Fitting a minibinder to a putative phage abortive infection protein

The site on this putative phage abortive infection protein, from an unclassified Pseudomonas, posed a problem of mixed chemistry. A binder had to cover a largely helical surface of leucines, valines and aromatic rings while accommodating the polar and charged groups among them. Every structure and binding outcome described here was computed, and none was measured.

Target sequence: MYSLFRFIDDVEITQKKHLGAVVRSLLSNHELVFIFYNCLSEKGRKFNRFAIEYALFDNLDVELLLNKMHVVHADRATLGGNKVALSLYEVR

Starting binder, 65 residues: SSPMERNLNEDELKLFHEAKKALNEGDFKEAKRIARPLFLSFMKRNGLAPTEEIFEMFFFILKLQ

Predicted starting complex, target first:
Amino acid sequence: MYSLFRFIDDVEITQKKHLGAVVRSLLSNHELVFIFYNCLSEKGRKFNRFAIEYALFDNLDVELLLNKMHVVHADRATLGGNKVALSLYEVR
Amino acid sequence: SSPMERNLNEDELKLFHEAKKALNEGDFKEAKRIARPLFLSFMKRNGLAPTEEIFEMFFFILKLQ
Repeated sequence: MYSLFRFIDDVEITQKKHLGAVVRSLLSNHELVFIFYNCLSEKGRKFNRFAIEYALFDNLDVELLLNKMHVVHADRATLGGNKVALSLYEVR
Repeated sequence: SSPMERNLNEDELKLFHEAKKALNEGDFKEAKRIARPLFLSFMKRNGLAPTEEIFEMFFFILKLQ
């Protein structure tokens, strides 16, 4: 019973990682900034879930933001593995 | 060229430019219609399952280009 359910879960995780990498490759750094500010809005809430699930902001360059401290207004989960952004969040 | 264009093959690029032309003319319904076969081709070529959630994200990114 372990092997089939574990295999299905592993395929889904791998596909999500692959999809995230592909989606990130379609975006320029400035388009990521635009999406980031869109995610701060109420209408951008669906993007917020997408950013969390597919790690969209892992490569967000905080120096391109209007103010790098604006990352503290995002849900912490959307910052994913972005260590620079998370470090700014820690010192807010 | 944009990051999306660099990730498309020749047939997909043709659809991309047709969709962008429709967007420039304000025909968002036509642009979305063209973007769907583009999306399906792209997802298949990358070994990814197409879903409506991902298509809406793909179309949003296409509009940014």

In the starting complex, P3, M4 and N7 of the binder's first helix gathered around target L26. Binder F42, in the third helix, lay against target V22 and L26, and the following loop reached target Q15, H18, L19 and V22. The fourth helix covered further hydrophobic residues, including target L27, I35, F47 and F50. A script made each candidate by applying one or more swaps to the incumbent, the best design up to that point.

The swap L48Y left the binder far less likely to bind, by the model. The loop leucine had nestled against target H18, L19 and V22, whereas the tyrosine candidate could not be placed reliably on the target. A large, rigid ring with a polar tip probably did not fit the space that the leucine had filled.

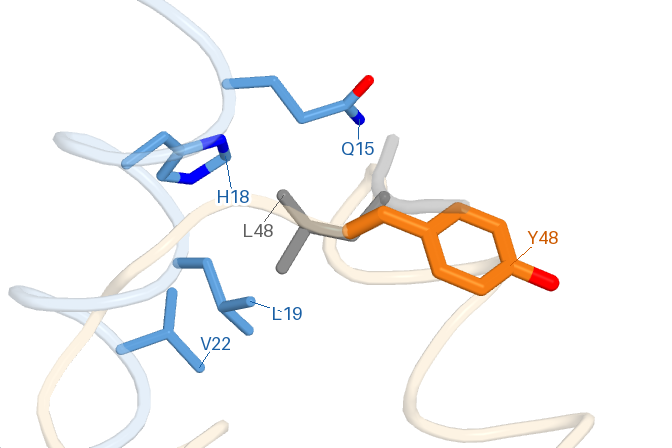
L48Y laid onto the earlier design's pose, with the old side chain in gray, the new one in orange and target Q15, H18, L19 and V22 in blue. Dashes in these pictures mark polar contacts in a single prediction; only those that persist from model to model count as bonds in the text.

Combining P3L, M57L and L64M made predicted binding less likely. All three new side chains kept their predecessors' partners, and binder L57 also reached target V23. However, binder N7 lost its hydrogen bond to the backbone of target S25. That loss may have outweighed the added packing, although it could not be traced to any one swap.

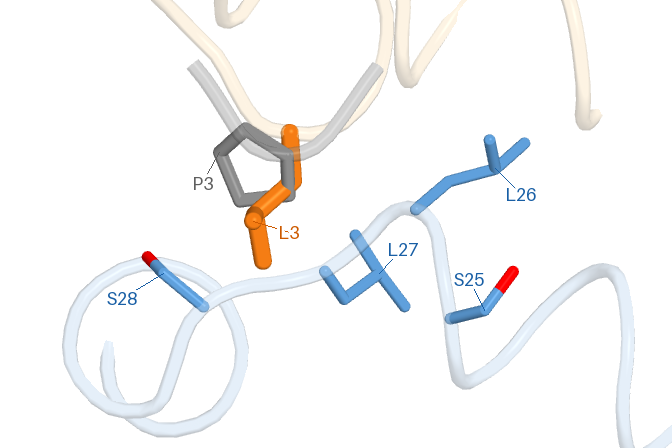
P3L beside target S25, L26, L27 and S28.

With N46Q, the model found the candidate more likely to bind, and it became the incumbent. The asparagine, at the end of the third helix, had only grazed target H18 and V22, while the glutamine settled against V22. Its extra methylene plausibly supplied the reach to meet the valine without giving up a polar amide.

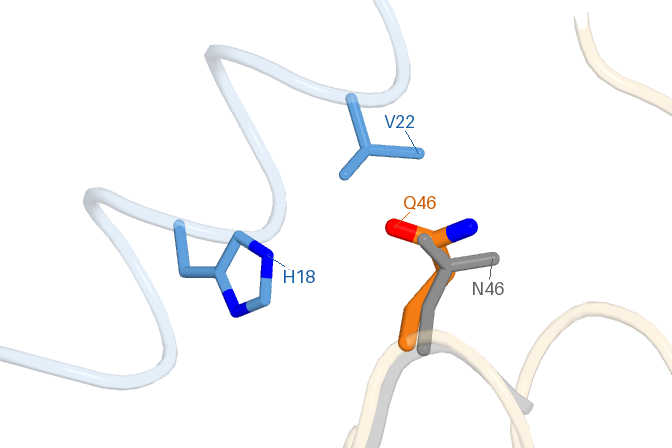
N46Q with target H18 and V22.

L48R made binding far less likely in the model. The arginine still lay against target H18 and L19 and even formed a hydrogen bond to H18, but the leucine's contacts with target Q15 and V22 were gone. The new bond apparently could not repay the lost packing and the cost of bringing a charge onto a partly hydrophobic patch.

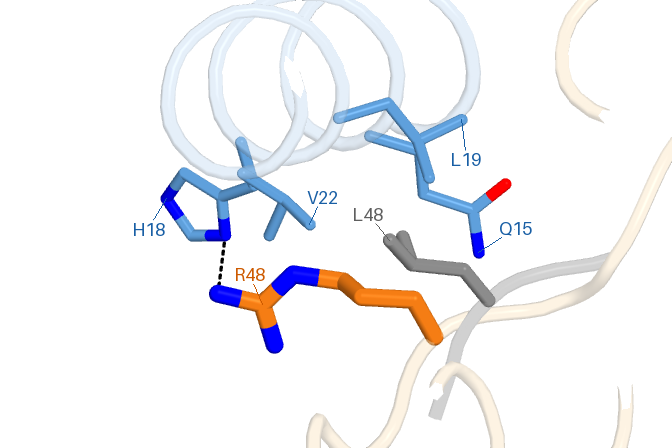
L48R among target Q15, H18, L19 and V22.

A candidate carrying F42M, L48T and M57L was predicted to be far less likely to bind. It gave no dependable complex in which to inspect new contacts. The swaps removed the ring lying on target V22 and L26, shortened the loop side chain beside target L19, and reshaped the contact with target F47 and F50. Any of these could have contributed.

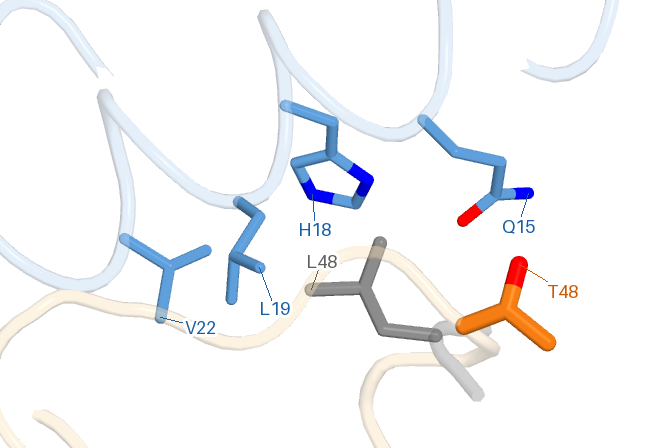
L48T laid onto the earlier design's pose, with target Q15, H18, L19 and V22.

Together, P3N, Q46L and M57F lowered the modelled likelihood of binding. Binder N3 gave up contact with target S28 and bonded to the backbone of target L27, while binder L46 stayed on target V22. Binder F57 added target V23 and L56 to its neighbours. Elsewhere, binder L48 left target V22, and binder Q65 lost a hydrogen bond to the backbone of target L26, suggesting that the local gains came with a shift in how the binder sat.

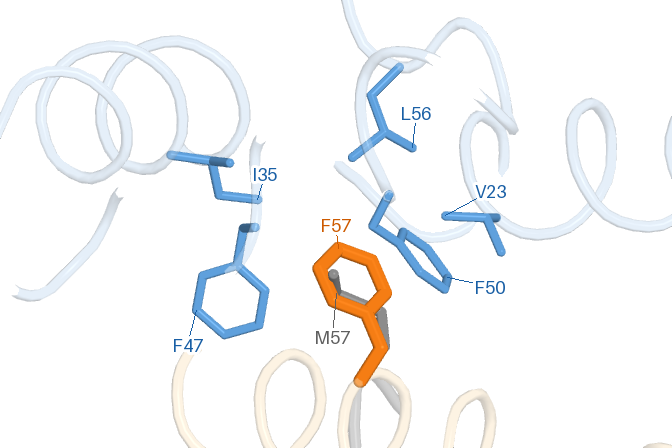
M57F with target V23, I35, F47, F50 and L56.

The model rated the combination of L48I, I61T and L64V far less likely to bind. Binder position 48 lost target Q15 and position 61 lost target L26, while V64 kept the leucine's partners. Binder I54 also parted from target Y54, and binder M57 moved from target F47 to V23. All three new side chains branch close to the backbone, which may have changed the fit along the fourth helix.

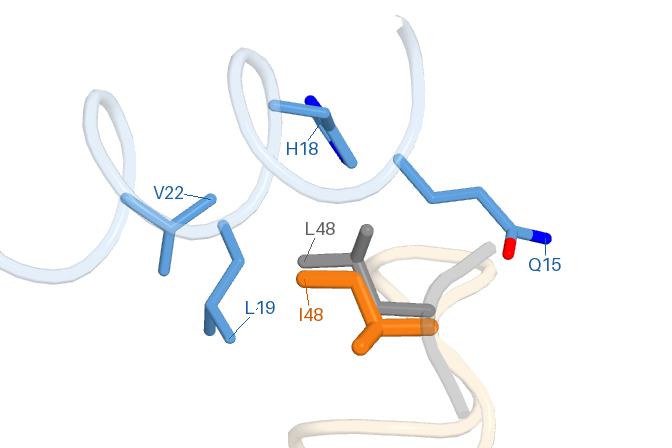
L48I beside target Q15, H18, L19 and V22.

On its own, I61M yielded a candidate far less likely to bind, according to the model. The isoleucine in the fourth helix had spanned target L26 and L27. Methionine lay against target V23 and L27 instead, and the bond from binder Q65 to the target L26 backbone disappeared. Both side chains are hydrophobic, so the compact, branched shape of isoleucine seemed to matter.

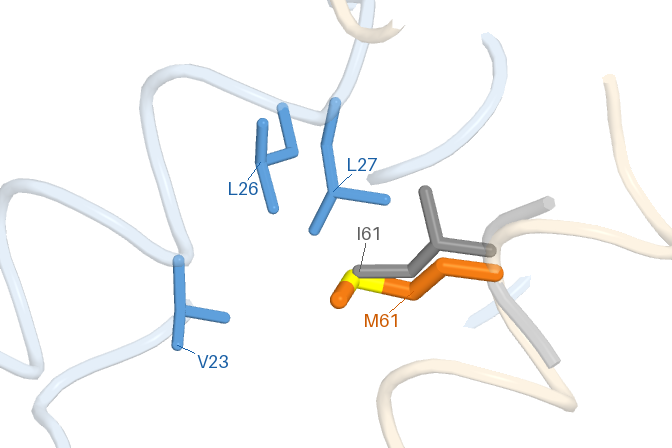
I61M with target V23, L26 and L27.

After P3V, the binder was less likely to bind, by the model. Valine touched target L26, L27 and S28 just as proline had, so the local contacts did not explain the decline. Binder Q65 again lost its bond to the target L26 backbone. Proline's constrained backbone may have helped position the first helix against this part of the target.

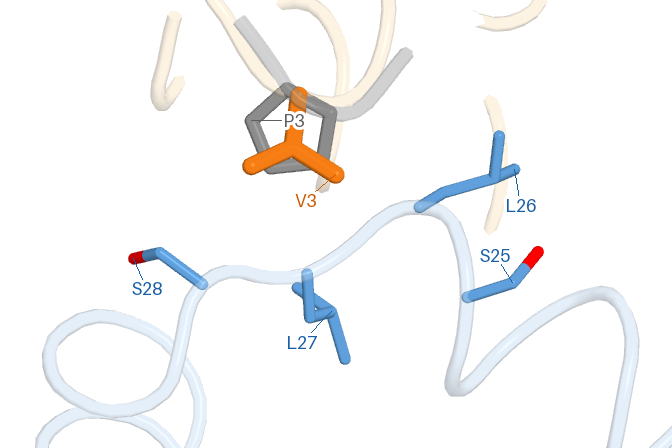
P3V next to target S25, L26, L27 and S28.

The I61Q candidate came out far less likely to bind in the prediction, and its position on the target was uncertain. The swap put a polar amide where isoleucine had met target L26 and L27. Taken with the methionine result, this suggested that a longer, flexible side chain suited the position poorly, whether polar or hydrophobic.

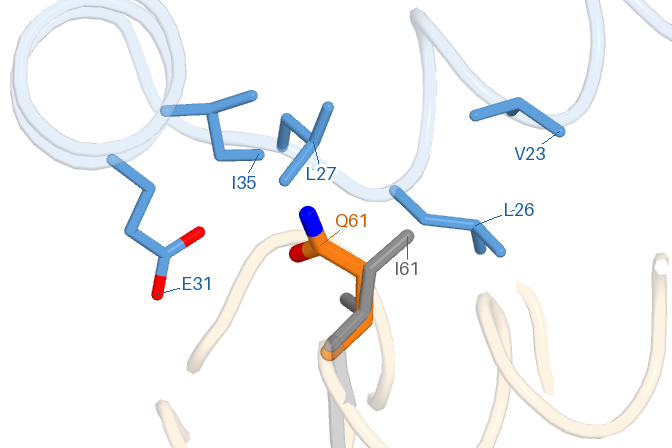
I61Q laid onto the earlier design's pose, with target V23, L26, L27, E31 and I35.

P3A, L48I and E53H jointly made modelled binding less likely. The alanine no longer reached target S28, and the isoleucine lost target Q15. At binder position 53, histidine stayed against target F50 but traded a salt bridge with target R49 for a hydrogen bond to the target's own E53. Removing that meeting of negative charges did not rescue the combination, in which binder I54 and M57 also lost target Y54 and F47, respectively.

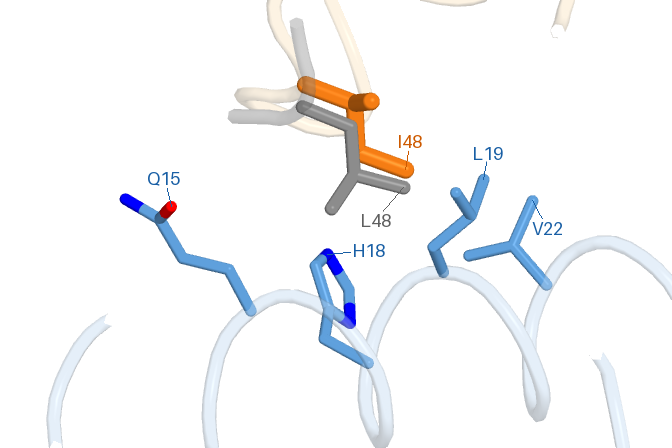
L48I with target Q15, H18, L19 and V22.

A49L, L62F and L64M produced a candidate that the model judged more likely to bind, and all three were carried forward. Binder M64 reached target I35 as well as E31 and F34, which the incumbent's leucine had touched, and binder Q65 came to rest against target E31. Binder position 49 still only brushed target Q15, and position 62 made no lasting contact with the target. Methionine's reach offered the most visible explanation, but L64M had also appeared in a losing candidate and was never tested alone.

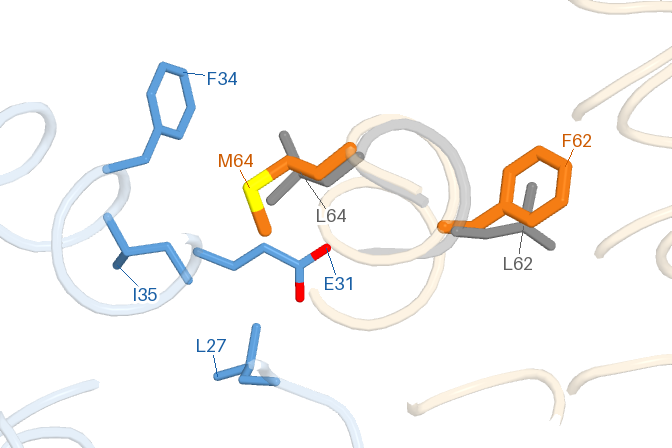
L64M and L62F, shown with target L27, E31, F34 and I35.

Q65K raised the predicted likelihood of binding and joined the incumbent. Like the glutamine, the terminal lysine lay against target E31 and bonded to the backbone of target L26, but it turned the hydrogen bond with E31 into a salt bridge. That charge pairing was the probable benefit. Binder N7 also regained its bond to the target S25 backbone, while binder I61 slipped off target L26.

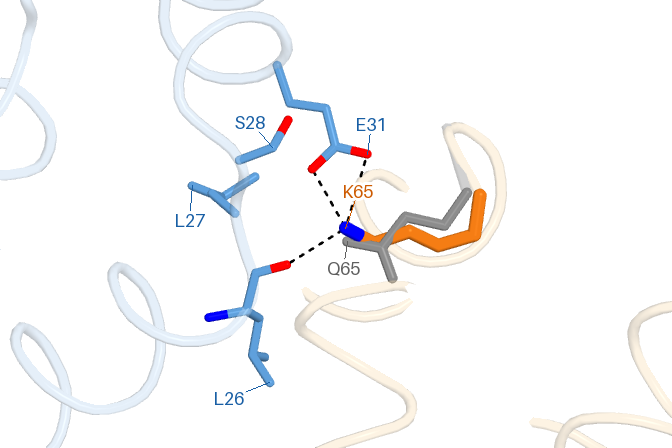
Q65K beside target L26, L27, S28 and E31.

With E10P, the modelled chance of binding was essentially unchanged, and the swap was not kept. Neither glutamate nor proline at this position in the second helix engaged the target consistently. Proline often disrupts helices, but it may have been tolerated because it sat near the start of this one.

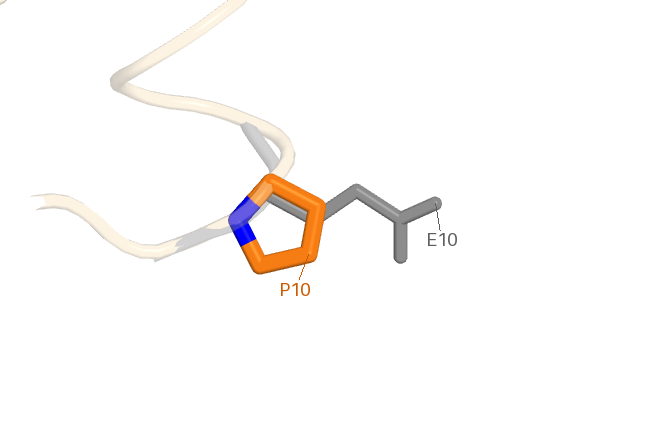
E10P on the binder, with no target residue close enough to be drawn.

Binding became far less likely, by the model, when E53R, F58Y and K65A were combined. No trustworthy arrangement of the two proteins emerged. The swaps removed the binder charges that had paired with target R49 and E31, and added a hydroxyl to the ring resting on target L26. Repulsion between the new arginine and target R49 was also plausible, but these effects could not be separated.

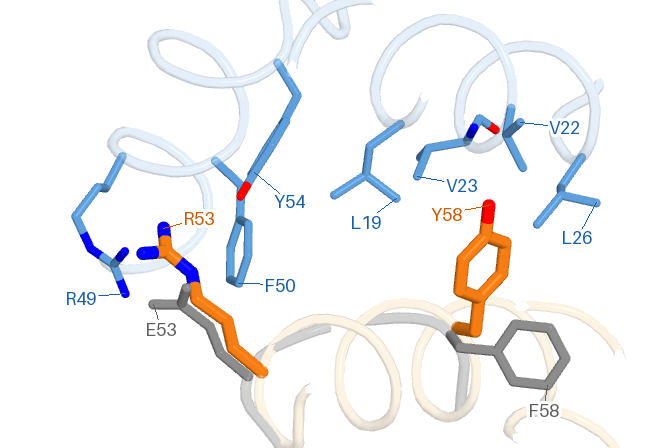
F58Y and E53R laid onto the earlier design's pose, with target L19, V22, V23, L26, R49, F50 and Y54.

The candidate with F42Y, G47S and I54V was computed to be far less likely to bind, and its placement was unreliable. In the incumbent, binder F42 had covered target V22 and L26, the backbone of G47 had bonded to target Q15, and I54 had met target L19 and Y54. A buried hydroxyl, a loop deprived of glycine's flexibility and a gap left by the smaller valine were all possible causes.

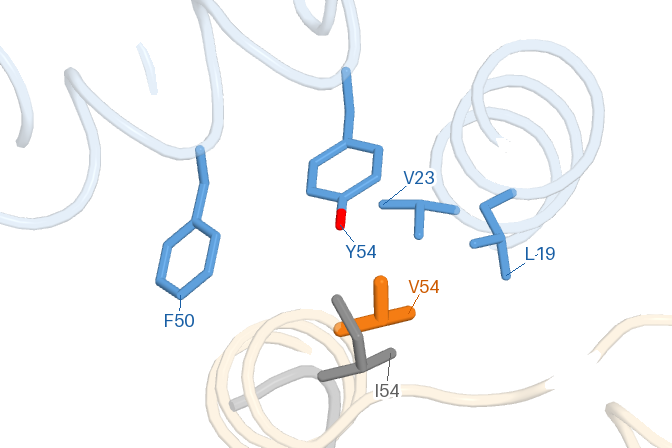
I54V with target L19, V23, F50 and Y54.

P3A, N7Y and L48I together left the design far less likely to bind in the model. The alanine retained only target L26, and the tyrosine leaned on target S25 without the asparagine's hydrogen bond. Binder I48 kept the leucine's partners, yet neighbouring G47 lost its bond to target Q15, and binder F58 left target L26. Binder I54 lost target Y54, as in every candidate containing L48I, hinting that branching at position 48 affected nearby packing.

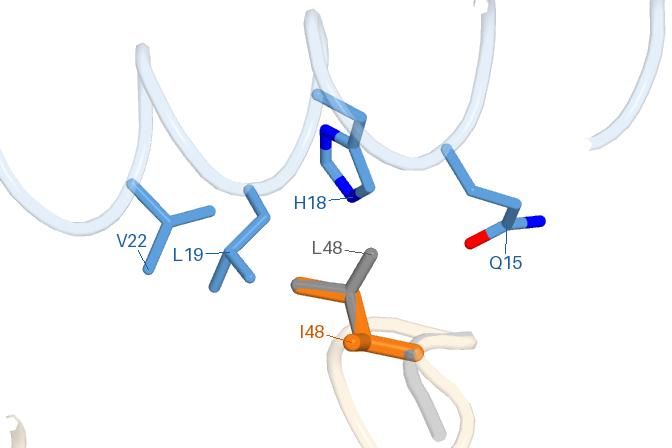
L48I among target Q15, H18, L19 and V22.

The model found K29E about as likely to bind as the incumbent, which stayed in place. This position in the third helix had no persistent contact with the target before or after the swap, which probably explained why even a charge reversal made little difference.

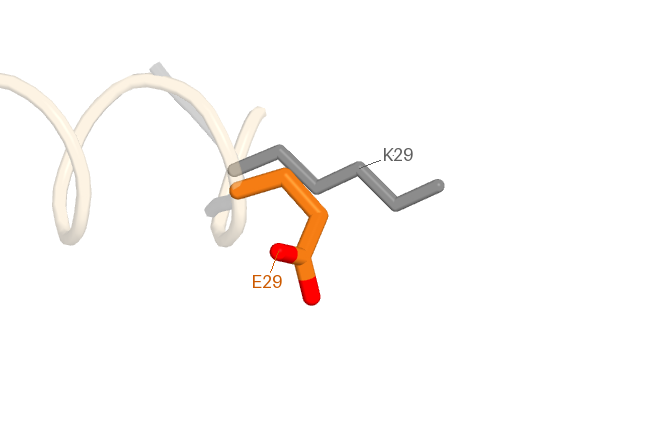
K29E on the binder, with no target residue near enough to be drawn.

F42A made the candidate far less likely to bind, by the model. The phenylalanine had covered target V22 and L26, and with only a methyl group in its place no reliable complex was obtained. Because the swap came alone, it implicated the ring directly, presumably through packing on the target, support for the binder's own fold, or both.

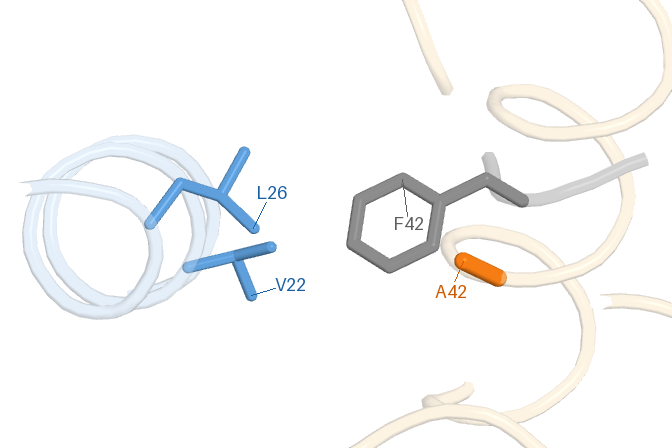
F42A beside target V22 and L26.

The best design overall was the incumbent established by Q65K, carrying N46Q, A49L, L62F, L64M and Q65K. By the model it was far more likely to bind than the starting design, and its interface was predicted with confidence.

Final binder sequence: SSPMERNLNEDELKLFHEAKKALNEGDFKEAKRIARPLFLSFMKRQGLLPTEEIFEMFFFIFKMK

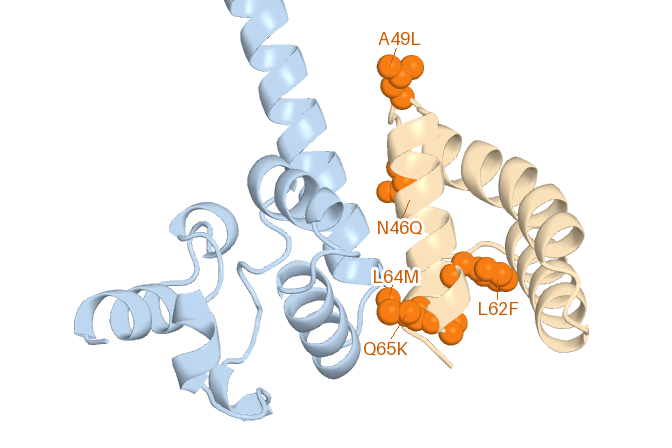
The whole final complex, with the target in pale blue, the binder in pale orange and the side chains that differ from the start as orange spheres.

The predictions favored a closely fitted hydrophobic centre. The clearest evidence supported binder F42 over target V22 and L26, binder L48 against target H18, L19 and V22, and binder I61 against target L27. Binder I54, M57, F58 and F60 extended that surface, although none was tested alone. Around it, the model preferred proline at binder position 3, a glutamine at 46 long enough to reach target V22, and a lysine at 65 to pair with target E31. Methionine at binder position 64 and an acid at 53 facing target R49 had support only from combined swaps.

The predictions argued against shrinking binder F42, putting an aromatic or charged side chain at 48, or placing a longer, flexible one at 61. Swaps at binder positions 10 and 29, away from the target, offered little, and new contacts often failed to help when established ones were lost. What the model favored for this target was keeping the shapes of the central hydrophobic side chains while adding reach and complementary charge at the edges.